# An antibody interface with a heavy metal-binding domain protein

The target is a heavy metal-binding domain-containing protein from Alphaproteobacteria.

Target sequence (residues cited without a prefix): MALIATGNINYPYEVLGVVHATVSRTPTAGGCGNSGGLPIQEAYEEVTQALYDAALASGGDGVIHVGYDYRMSSANLGCNNTQPVFEVYGWGTAIRTTG

Starting antibody Fv (heavy chain H: and light chain L:, each numbered sequentially): VH: EVQLVESGGGLVQPGGSLRLSCAASLFYFSPSLMNWVRQAPGKGLEWVGEINKEKRGYTTHYAESVKGRFTISRDDSKNSLYLQMNSLKTEDTAVYYCARLGLSVKIGGLPNGYKPPWGQGTTVTVSS VL: DIVMTQTPLSLSVTPGQPASISCKSSQSLLNGIDKSLLNWVLQKPGQSPQRLIYEASDRDSGVPDRFSGSGSGTDFTLKISRVEAEDVGVYYCMQDYGLPTFGQGTKLEIK

Predicted structure:
Amino acid sequence: MALIATGNINYPYEVLGVVHATVSRTPTAGGCGNSGGLPIQEAYEEVTQALYDAALASGGDGVIHVGYDYRMSSANLGCNNTQPVFEVYGWGTAIRTTG
Amino acid sequence: EVQLVESGGGLVQPGGSLRLSCAASLFYFSPSLMNWVRQAPGKGLEWVGEINKEKRGYTTHYAESVKGRFTISRDDSKNSLYLQMNSLKTEDTAVYYCARLGLSVKIGGLPNGYKPPWGQGTTVTVSS
Amino acid sequence: DIVMTQTPLSLSVTPGQPASISCKSSQSLLNGIDKSLLNWVLQKPGQSPQRLIYEASDRDSGVPDRFSGSGSGTDFTLKISRVEAEDVGVYYCMQDYGLPTFGQGTKLEIK
């Protein structure tokens, strides 16, 4: 089970450093030119996965003090179709548990 | 390190069946869209199909060349991806890779060599 | 299906010299925030493929800066400013705007 927390944990660990990730996502398909939709929850999940994967690549086994921010805008896909567009930023502290 | 390891390749006659497995370690498998990609001898890469995550209903899509004959499944509790291949043809002969494609991620902070993972491949040979 | 067409299909380059590979898609790969969903993938001899570039121009972590991607929409280029021996292999463009498709590949060899 992945160790991912938005705050601290009650278990001994070594701090490895900061990781951060940015994921940009396309708008929902619609109108004349179509692409797949991106619910904001899925964008958060992709950022979270990226933070954890970065921690693992660095020799860690978890990420704590995870936080997020996002930017949302609209894209006009033609045919009067406006779609939400998300960019999600995430950060956290990569750790190695020492148990 | 993050790893994907394929297994289950071998020699099979046309019309036969084979089941490939892909075991994932050291990455967050359950929320990943996973792919199979193949490479015939001396040829380029060809996408075979995908399976989405649980939240997207484990939906699958396939290349036209394999639709109706191949089935992708996954077991998130075992961090495993599967490819069931039925009604095999000689043109299905290839090295089969499992992979995470399409991940647009900008990572910073720690020095690391993270890249979307590809397995080492497993060889399927379909011949009489 | 989105068709990806690479040129040239083969390159032979003297070490230290530049290399350039073109990729064209049968339709635009631009998303609604002006990112082109075009990737460059390298398969070195005897190895599995690995991604080098995503969103047309962003290098993955650990990829040397002598690799640069450019282009938008339907026309894309991968450049290697100074080819080294470790750069040999087959380069593929791949789109993930729709269901993934690959170009034919460009084999890079050292003279």

Every structure and binding outcome here is a computed prediction, not a measurement.

## CDR-H3 and CDR-L3

The first trial combines H:G108L and L:Y97A. H:G108 shares a backbone hydrogen bond with target H20, and L:Y97 hydrogen bonds to the backbone of N34. If you ordered this variant, should you expect better or worse binding than from the starting design?

Worse; predicted binding drops, and the start remains the incumbent, the best design so far. The variant has no reliable modelled pose, so neither substitution can be singled out.

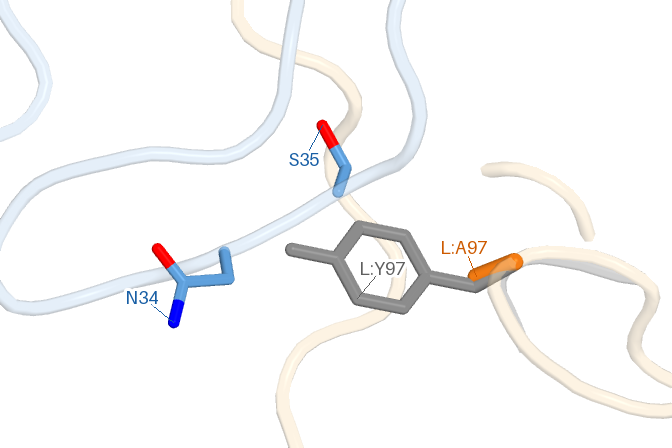
L:Y97A near N34 and S35, overlaid on the earlier design's pose, with the old side chain gray, the new one orange and target residues blue. The close-ups each come from a single predicted structure, whose polar contacts are dashed; some don't hold up in repeat predictions, and the text doesn't count them.

H:G108F, on its own, puts an aromatic ring on the glycine that pairs with H20. Does binding go up, go down or stay flat?

Down, by prediction. The antibody cannot be placed with confidence, which leaves no contacts to explain why phenylalanine fares poorly in this sequence.

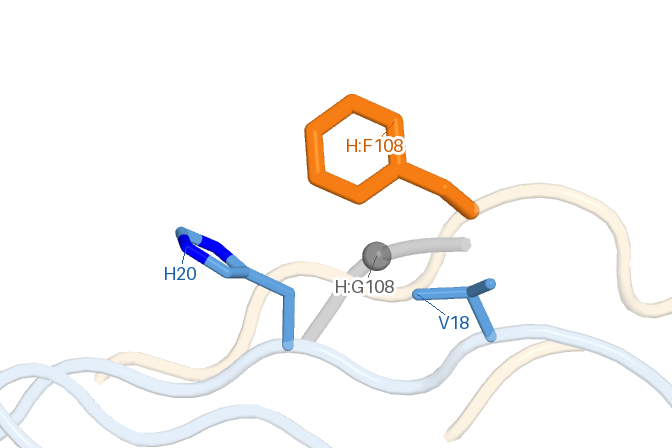
H:G108F with target V18 and H20.

## The acidic helix and the neighboring strand

H:R56 forms a salt bridge with E42 on a target helix, while H:K106 pairs backbone to backbone with T22 on a strand. Would H:R56N with H:K106T bind more weakly or more strongly than the incumbent?

Far more weakly, the prediction says, and no dependable pose emerges. Both substitutions remove a positive charge, which plausibly matters at a site containing the acidic E42, E45, E46 and D53.

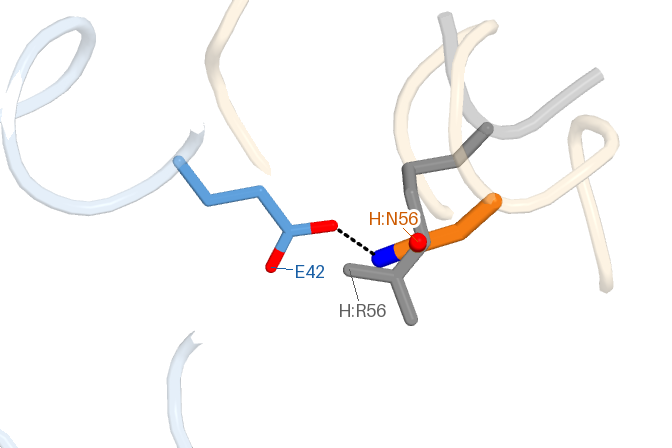
H:R56N beside target E42.

Another trial pairs H:R56N with H:R100W. H:R56 bridges to E42, and H:R100 has a salt bridge with D53 and a hydrogen bond to Q49. Is this a better or a worse binder to order?

Far worse; computed binding falls steeply, and the pose is uncertain. Losing arginines at two separate points on the helix is a likely cause, though the bulk of tryptophan may also contribute.

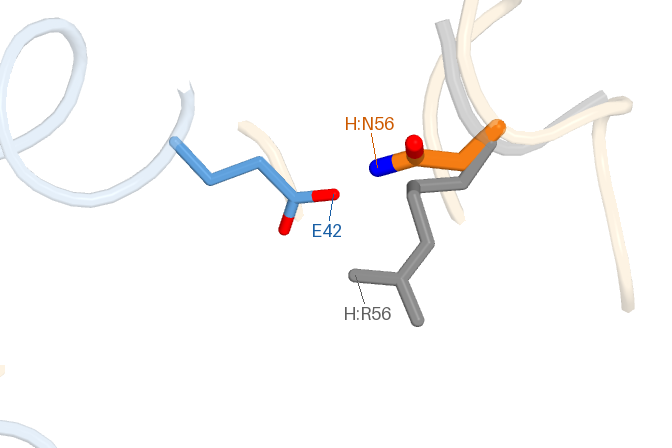
H:R56N near target E42, overlaid on the earlier design's pose.

## CDR-H3 along the strand, and CDR-L1

H:I107 lightly brushes H20, A50 and A54, and H:G108 offers only its backbone bond to H20. Up, down or flat: how do H:I107V and H:G108W together affect binding?

Up, by prediction, and both substitutions enter the incumbent. H:W108 keeps the backbone bond and lies against H20, A21 and T22, while H:V107 grazes V19, H20, A21, A50 and A54. H:L110 gains contact with A54. Three polar links go: H:Y28 to D53, H:K53 to E45 and H:R100 to D53.

The broad indole ring probably helps by covering the strand. Since phenylalanine fares poorly next to H:I107, the smaller valine may be what lets a ring fit, but neither substitution is tested alone.

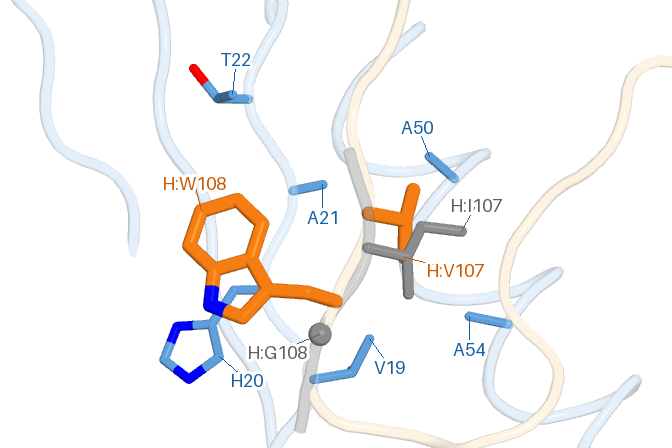
H:G108W and H:I107V with target V19, H20, A21, T22, A50 and A54.

H:W108 now covers H20 through T22, and L:N31 rests against T26. Would H:W108Y with L:N31D weaken or strengthen binding?

Probably neither; the predictions are roughly equal, and the incumbent stays. H:Y108 keeps the backbone bond but covers only H20, L:D31 has no stable contact, and H:L110 leaves A54. The three polar links to the helix return, perhaps offsetting the reduced packing.

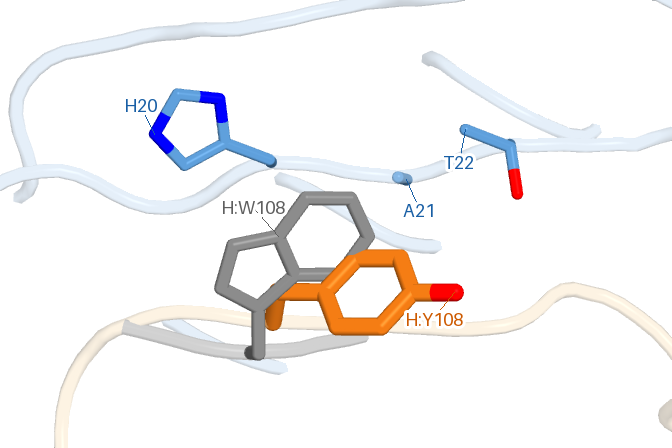
H:W108Y with target H20, A21 and T22.

H:V105 sits against V23 and A50, and H:N112 skims A57 and S58. Should a variant carrying H:V105L and H:N112D bind better or worse?

Much worse; modelled binding drops sharply, with no trustworthy pose. Leucine may be too long for the space between strand and helix, or aspartate may be repelled by the acidic surface.

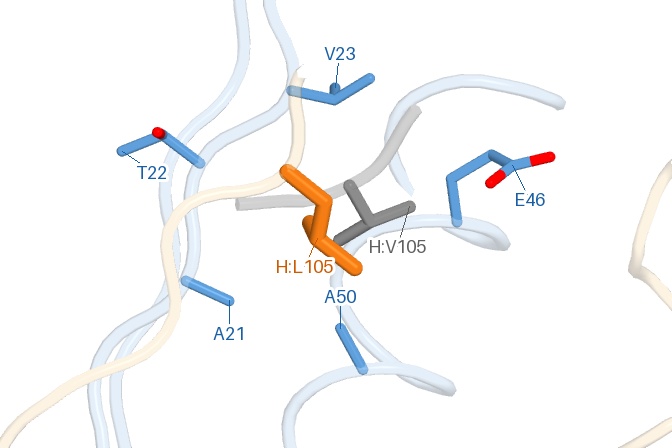
H:V105L among target A21, T22, V23, E46 and A50.

L:L37G removes a CDR-L1 side chain that has no lasting contact with the target. Is the effect on binding up, down or flat?

Up, as computed, and L:L37G is carried forward. Glycine makes no lasting contact either, but H:Y28 regains its backbone hydrogen bond to D53, and the salt bridges from H:K53 to E45 and H:R100 to D53 form again. The benefit appears indirect, perhaps from giving nearby loops room to settle.

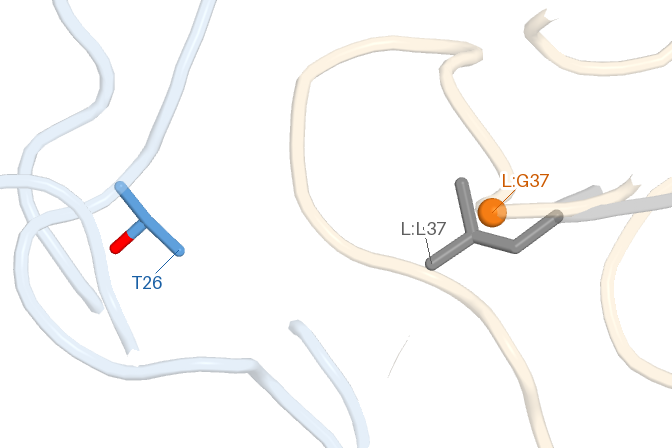
L:L37G shown with target T26.

H:K106 holds T22 through a bond between backbones. Would H:K106G bind more weakly or more strongly than the incumbent?

Far more weakly, according to the prediction. The T22 bond survives, but H:K53 loses its bridge to E45 and L:Y97 its hydrogen bond to N34. Glycine may loosen the loop, and it also removes a positive charge. A side chain can matter even when the visible contact uses only backbone.

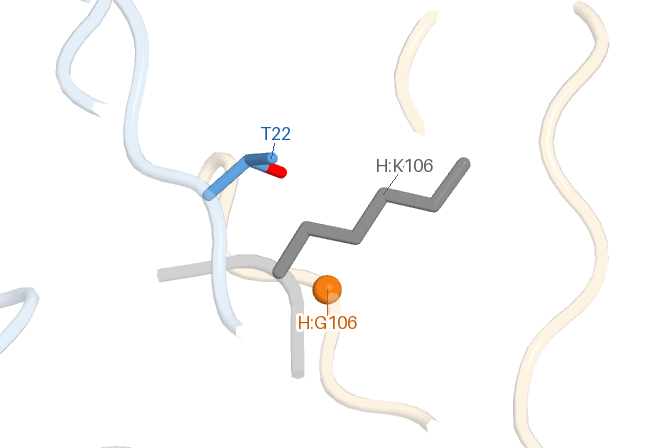
H:K106G opposite target T22.

H:G109 has only glancing contact with V18 and H20, and L:I33 leans on V85. If you ordered H:G109M with L:I33H, would you expect better or worse binding?

Far worse; predicted binding drops and the pose becomes unreliable. The loop may need glycine's small size or backbone freedom, and polar histidine may suit V85 less than isoleucine does. This trial cannot separate the two.

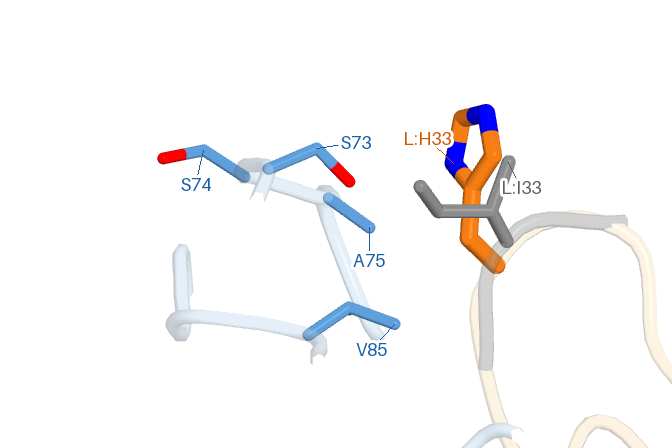
L:I33H with target S73, S74, A75 and V85.

H:V107 lies loosely against V19, H20, A21, A50 and A54, while H:W108 bonds to and covers the strand. Do H:V107H and H:W108E send binding up, send it down or leave it flat?

Far down, in the prediction, with no credible pose to inspect. Histidine probably crowds a mostly nonpolar space, and glutamate trades aromatic surface for a negative charge near an already acidic site.

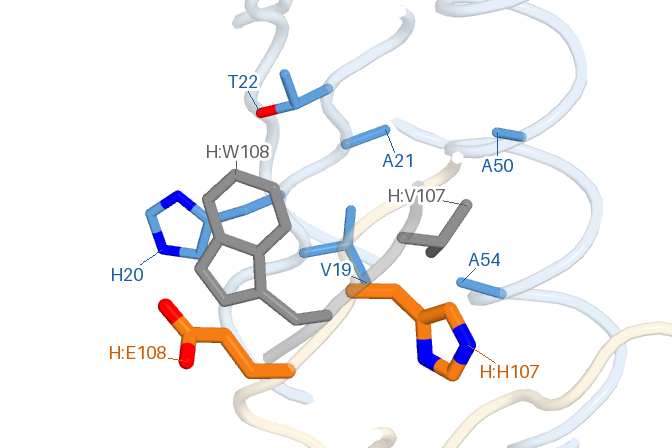
H:W108E and H:V107H with target V19, H20, A21, T22, A50 and A54.

## Around R25, and CDR-H1 on the helix

H:S104 hydrogen bonds to R25, and L:N31 now just reaches R25 and T26. Would H:S104R with L:N31D make a weaker or a stronger binder?

Stronger, the prediction suggests, and both join the incumbent. H:R104 lies against R25 despite their like charges, and L:D31 lightly meets R25, T26, S35 and L77. H:R56 adds packing against E42 and H:N112 a backbone hydrogen bond to S58, while L:E55 loses a salt bridge with R25.

Arginines can stack their flat ends, and the nearby aspartate may soften the repulsion. L:N31D brings no net gain in its pairing with H:W108Y, but that does not settle which substitution helps here.

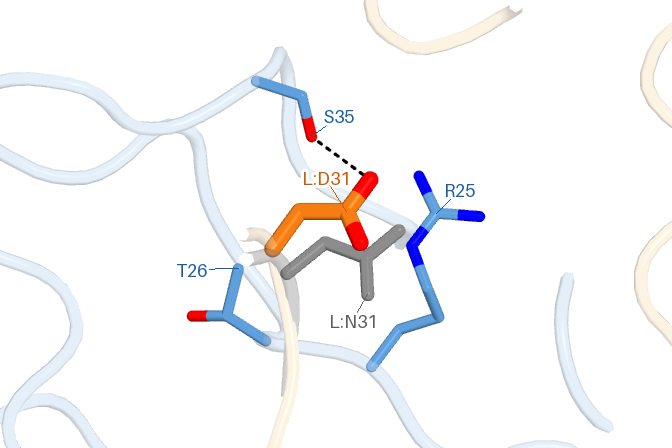
L:N31D with target R25, T26 and S35.

H:Y28 nestles against A2, Q49 and Y52, with backbone hydrogen bonds to Q49 and D53. H:V107 lightly touches both strand and helix. Is H:Y28F with H:V107A a better or a worse candidate to order?

Far worse; expected binding falls heavily. H:F28 keeps those contacts and adds I4, and H:A107 rests on A21. H:N112 exchanges its S58 bond for one to the A57 backbone, and packing is lost between H:R56 and E42 and between L:L30 and L77. These modest shifts do not readily explain so large a drop.

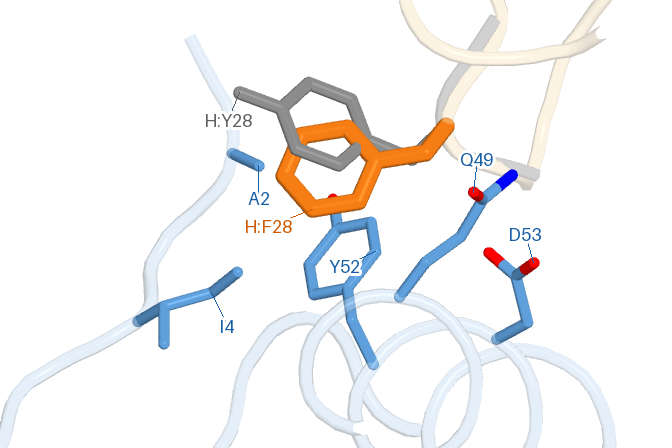
H:Y28F with target A2, I4, Q49, Y52 and D53.

L:D31 makes only faint contact with R25, T26, S35 and L77. Up, down or flat: what does L:D31P do to binding?

Down, as modelled. Proline grazes T26, T28 and G30. Packing of H:R56 on E42 and H:V105 on V47 disappears, as does the bond from H:N112 to S58. Proline may reshape the loop, and it removes a negative charge close to R25.

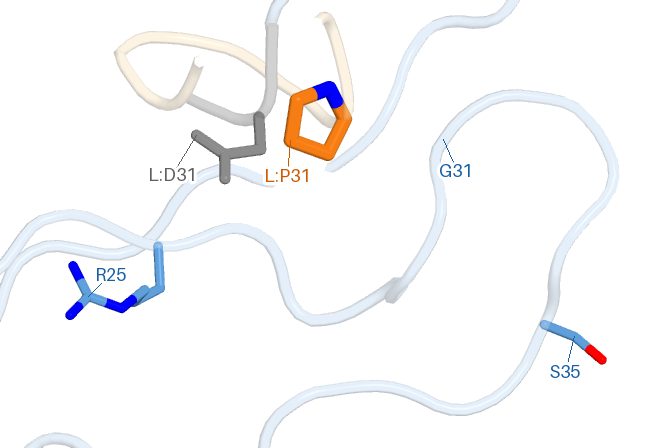
L:D31P with target R25, G31 and S35.

## The G33–S35 loop and T22

In the incumbent, L:Y97 hydrogen bonds to the backbone of G33, N34 and S35 and presses against the latter two. Would L:Y97L bind more weakly or more strongly?

Probably neither; computed binding is about equal, and tyrosine stays. Leucine finds no consistent contact, and H:R56 loses its packing against E42. The tyrosine's bonds may be worth little because an exposed loop can bond with water instead.

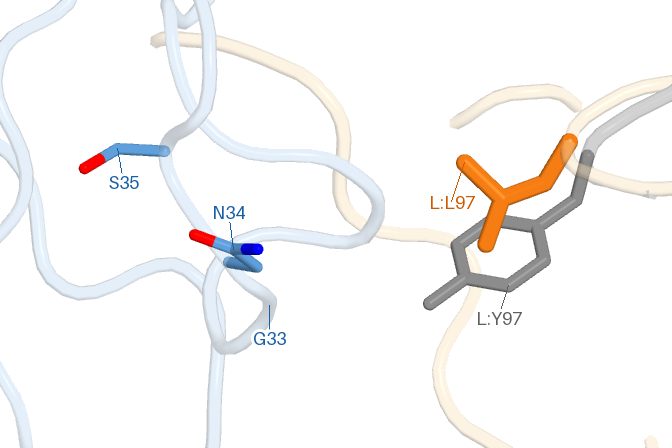
L:Y97L beside target G33, N34 and S35.

H:K106H places an imidazole ring on the residue whose backbone pairs with T22. Should someone ordering it expect better or worse binding?

Worse; predicted binding drops. Histidine keeps the bond and adds packing against T22, H:K53 gains a bridge to E42, and L:D31 and L:I33 settle against T26. However, H:P31, H:R56 and H:V105 lose packing against Q49, E42 and V47, respectively. Histidine is mostly neutral, so lost positive charge is an explanation that also fits the threonine and glycine variants.

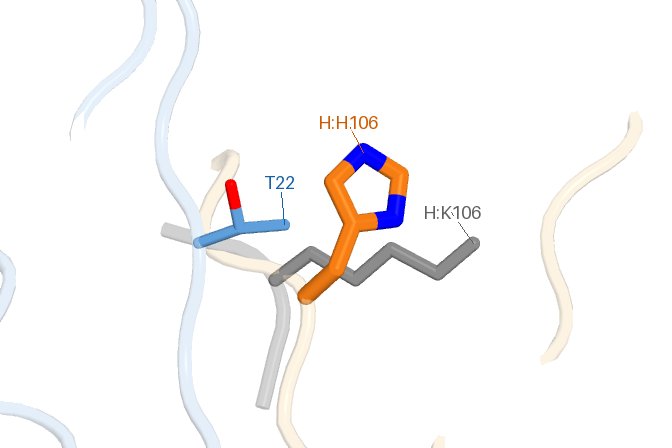
H:K106H opposite target T22.

L:Y97N puts a small amide in place of the ring that bonds to G33, N34 and S35. Is binding up, down or flat?

Flat, by prediction, and the incumbent is unchanged. Asparagine holds no steady contact. H:K53 gains a bridge to E42, while H:R56 loses packing against E42 and H:V105 against E46 and V47. As with leucine, the tyrosine's contacts seem dispensable in this background.

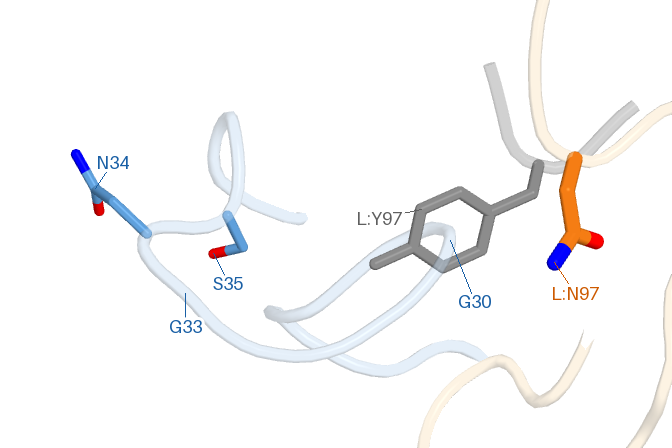
L:Y97N with target G30, G33, N34 and S35.

## The interface as a whole

The best design carries H:S104R, H:I107V, H:G108W, L:N31D and L:L37G, and is predicted to bind far better than the start, with a confidently modelled interface.

Its sequence: VH: EVQLVESGGGLVQPGGSLRLSCAASLFYFSPSLMNWVRQAPGKGLEWVGEINKEKRGYTTHYAESVKGRFTISRDDSKNSLYLQMNSLKTEDTAVYYCARLGLRVKVWGLPNGYKPPWGQGTTVTVSS VL: DIVMTQTPLSLSVTPGQPASISCKSSQSLLDGIDKSGLNWVLQKPGQSPQRLIYEASDRDSGVPDRFSGSGSGTDFTLKISRVEAEDVGVYYCMQDYGLPTFGQGTKLEIK

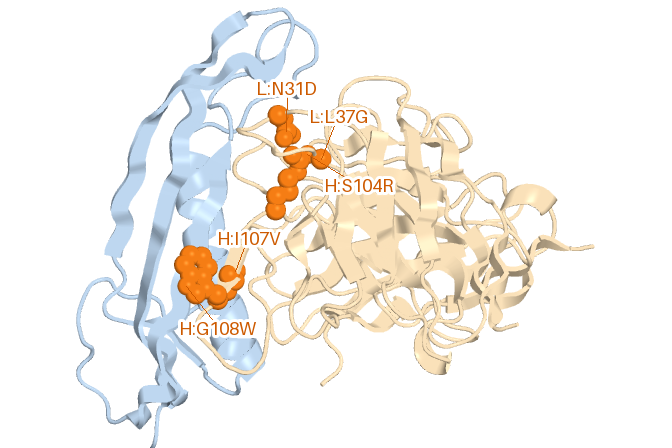
The whole final complex, with the target pale blue, the binder pale orange and side chains that differ from the start as orange spheres.

The predictions favor a CDR-H3 that pairs with the target strand, through the backbones of H:K106 at T22 and H:W108 at H20. They favor tryptophan at H:108 together with valine at H:107; tyrosine at H:108 appears tolerable in that setting. Nonpolar H:V105 and H:L110 span strand and helix. Variants that enlarge H:V105 or H:G109, or replace H:V107 with alanine or histidine, fare far worse, though each carries a second substitution.

Along the helix, the predictions favor positive side chains: H:R56 for E42, H:K53 and H:K55 for E45, and H:R100 for D53. Aromatic H:Y28 and H:Y114 add packing. Near R25 they favor H:R104 and L:D31 as a pair, with glycine at L:37 apparently helping indirectly. Nonpolar L:L30 and L:I33 meet L77 and V85, while L:97 accepts leucine or asparagine as well as tyrosine.

The predictions argue against removing the heavy chain's positive charges, including H:K106, against adding acidic residues to CDR-H3, and against proline at L:31.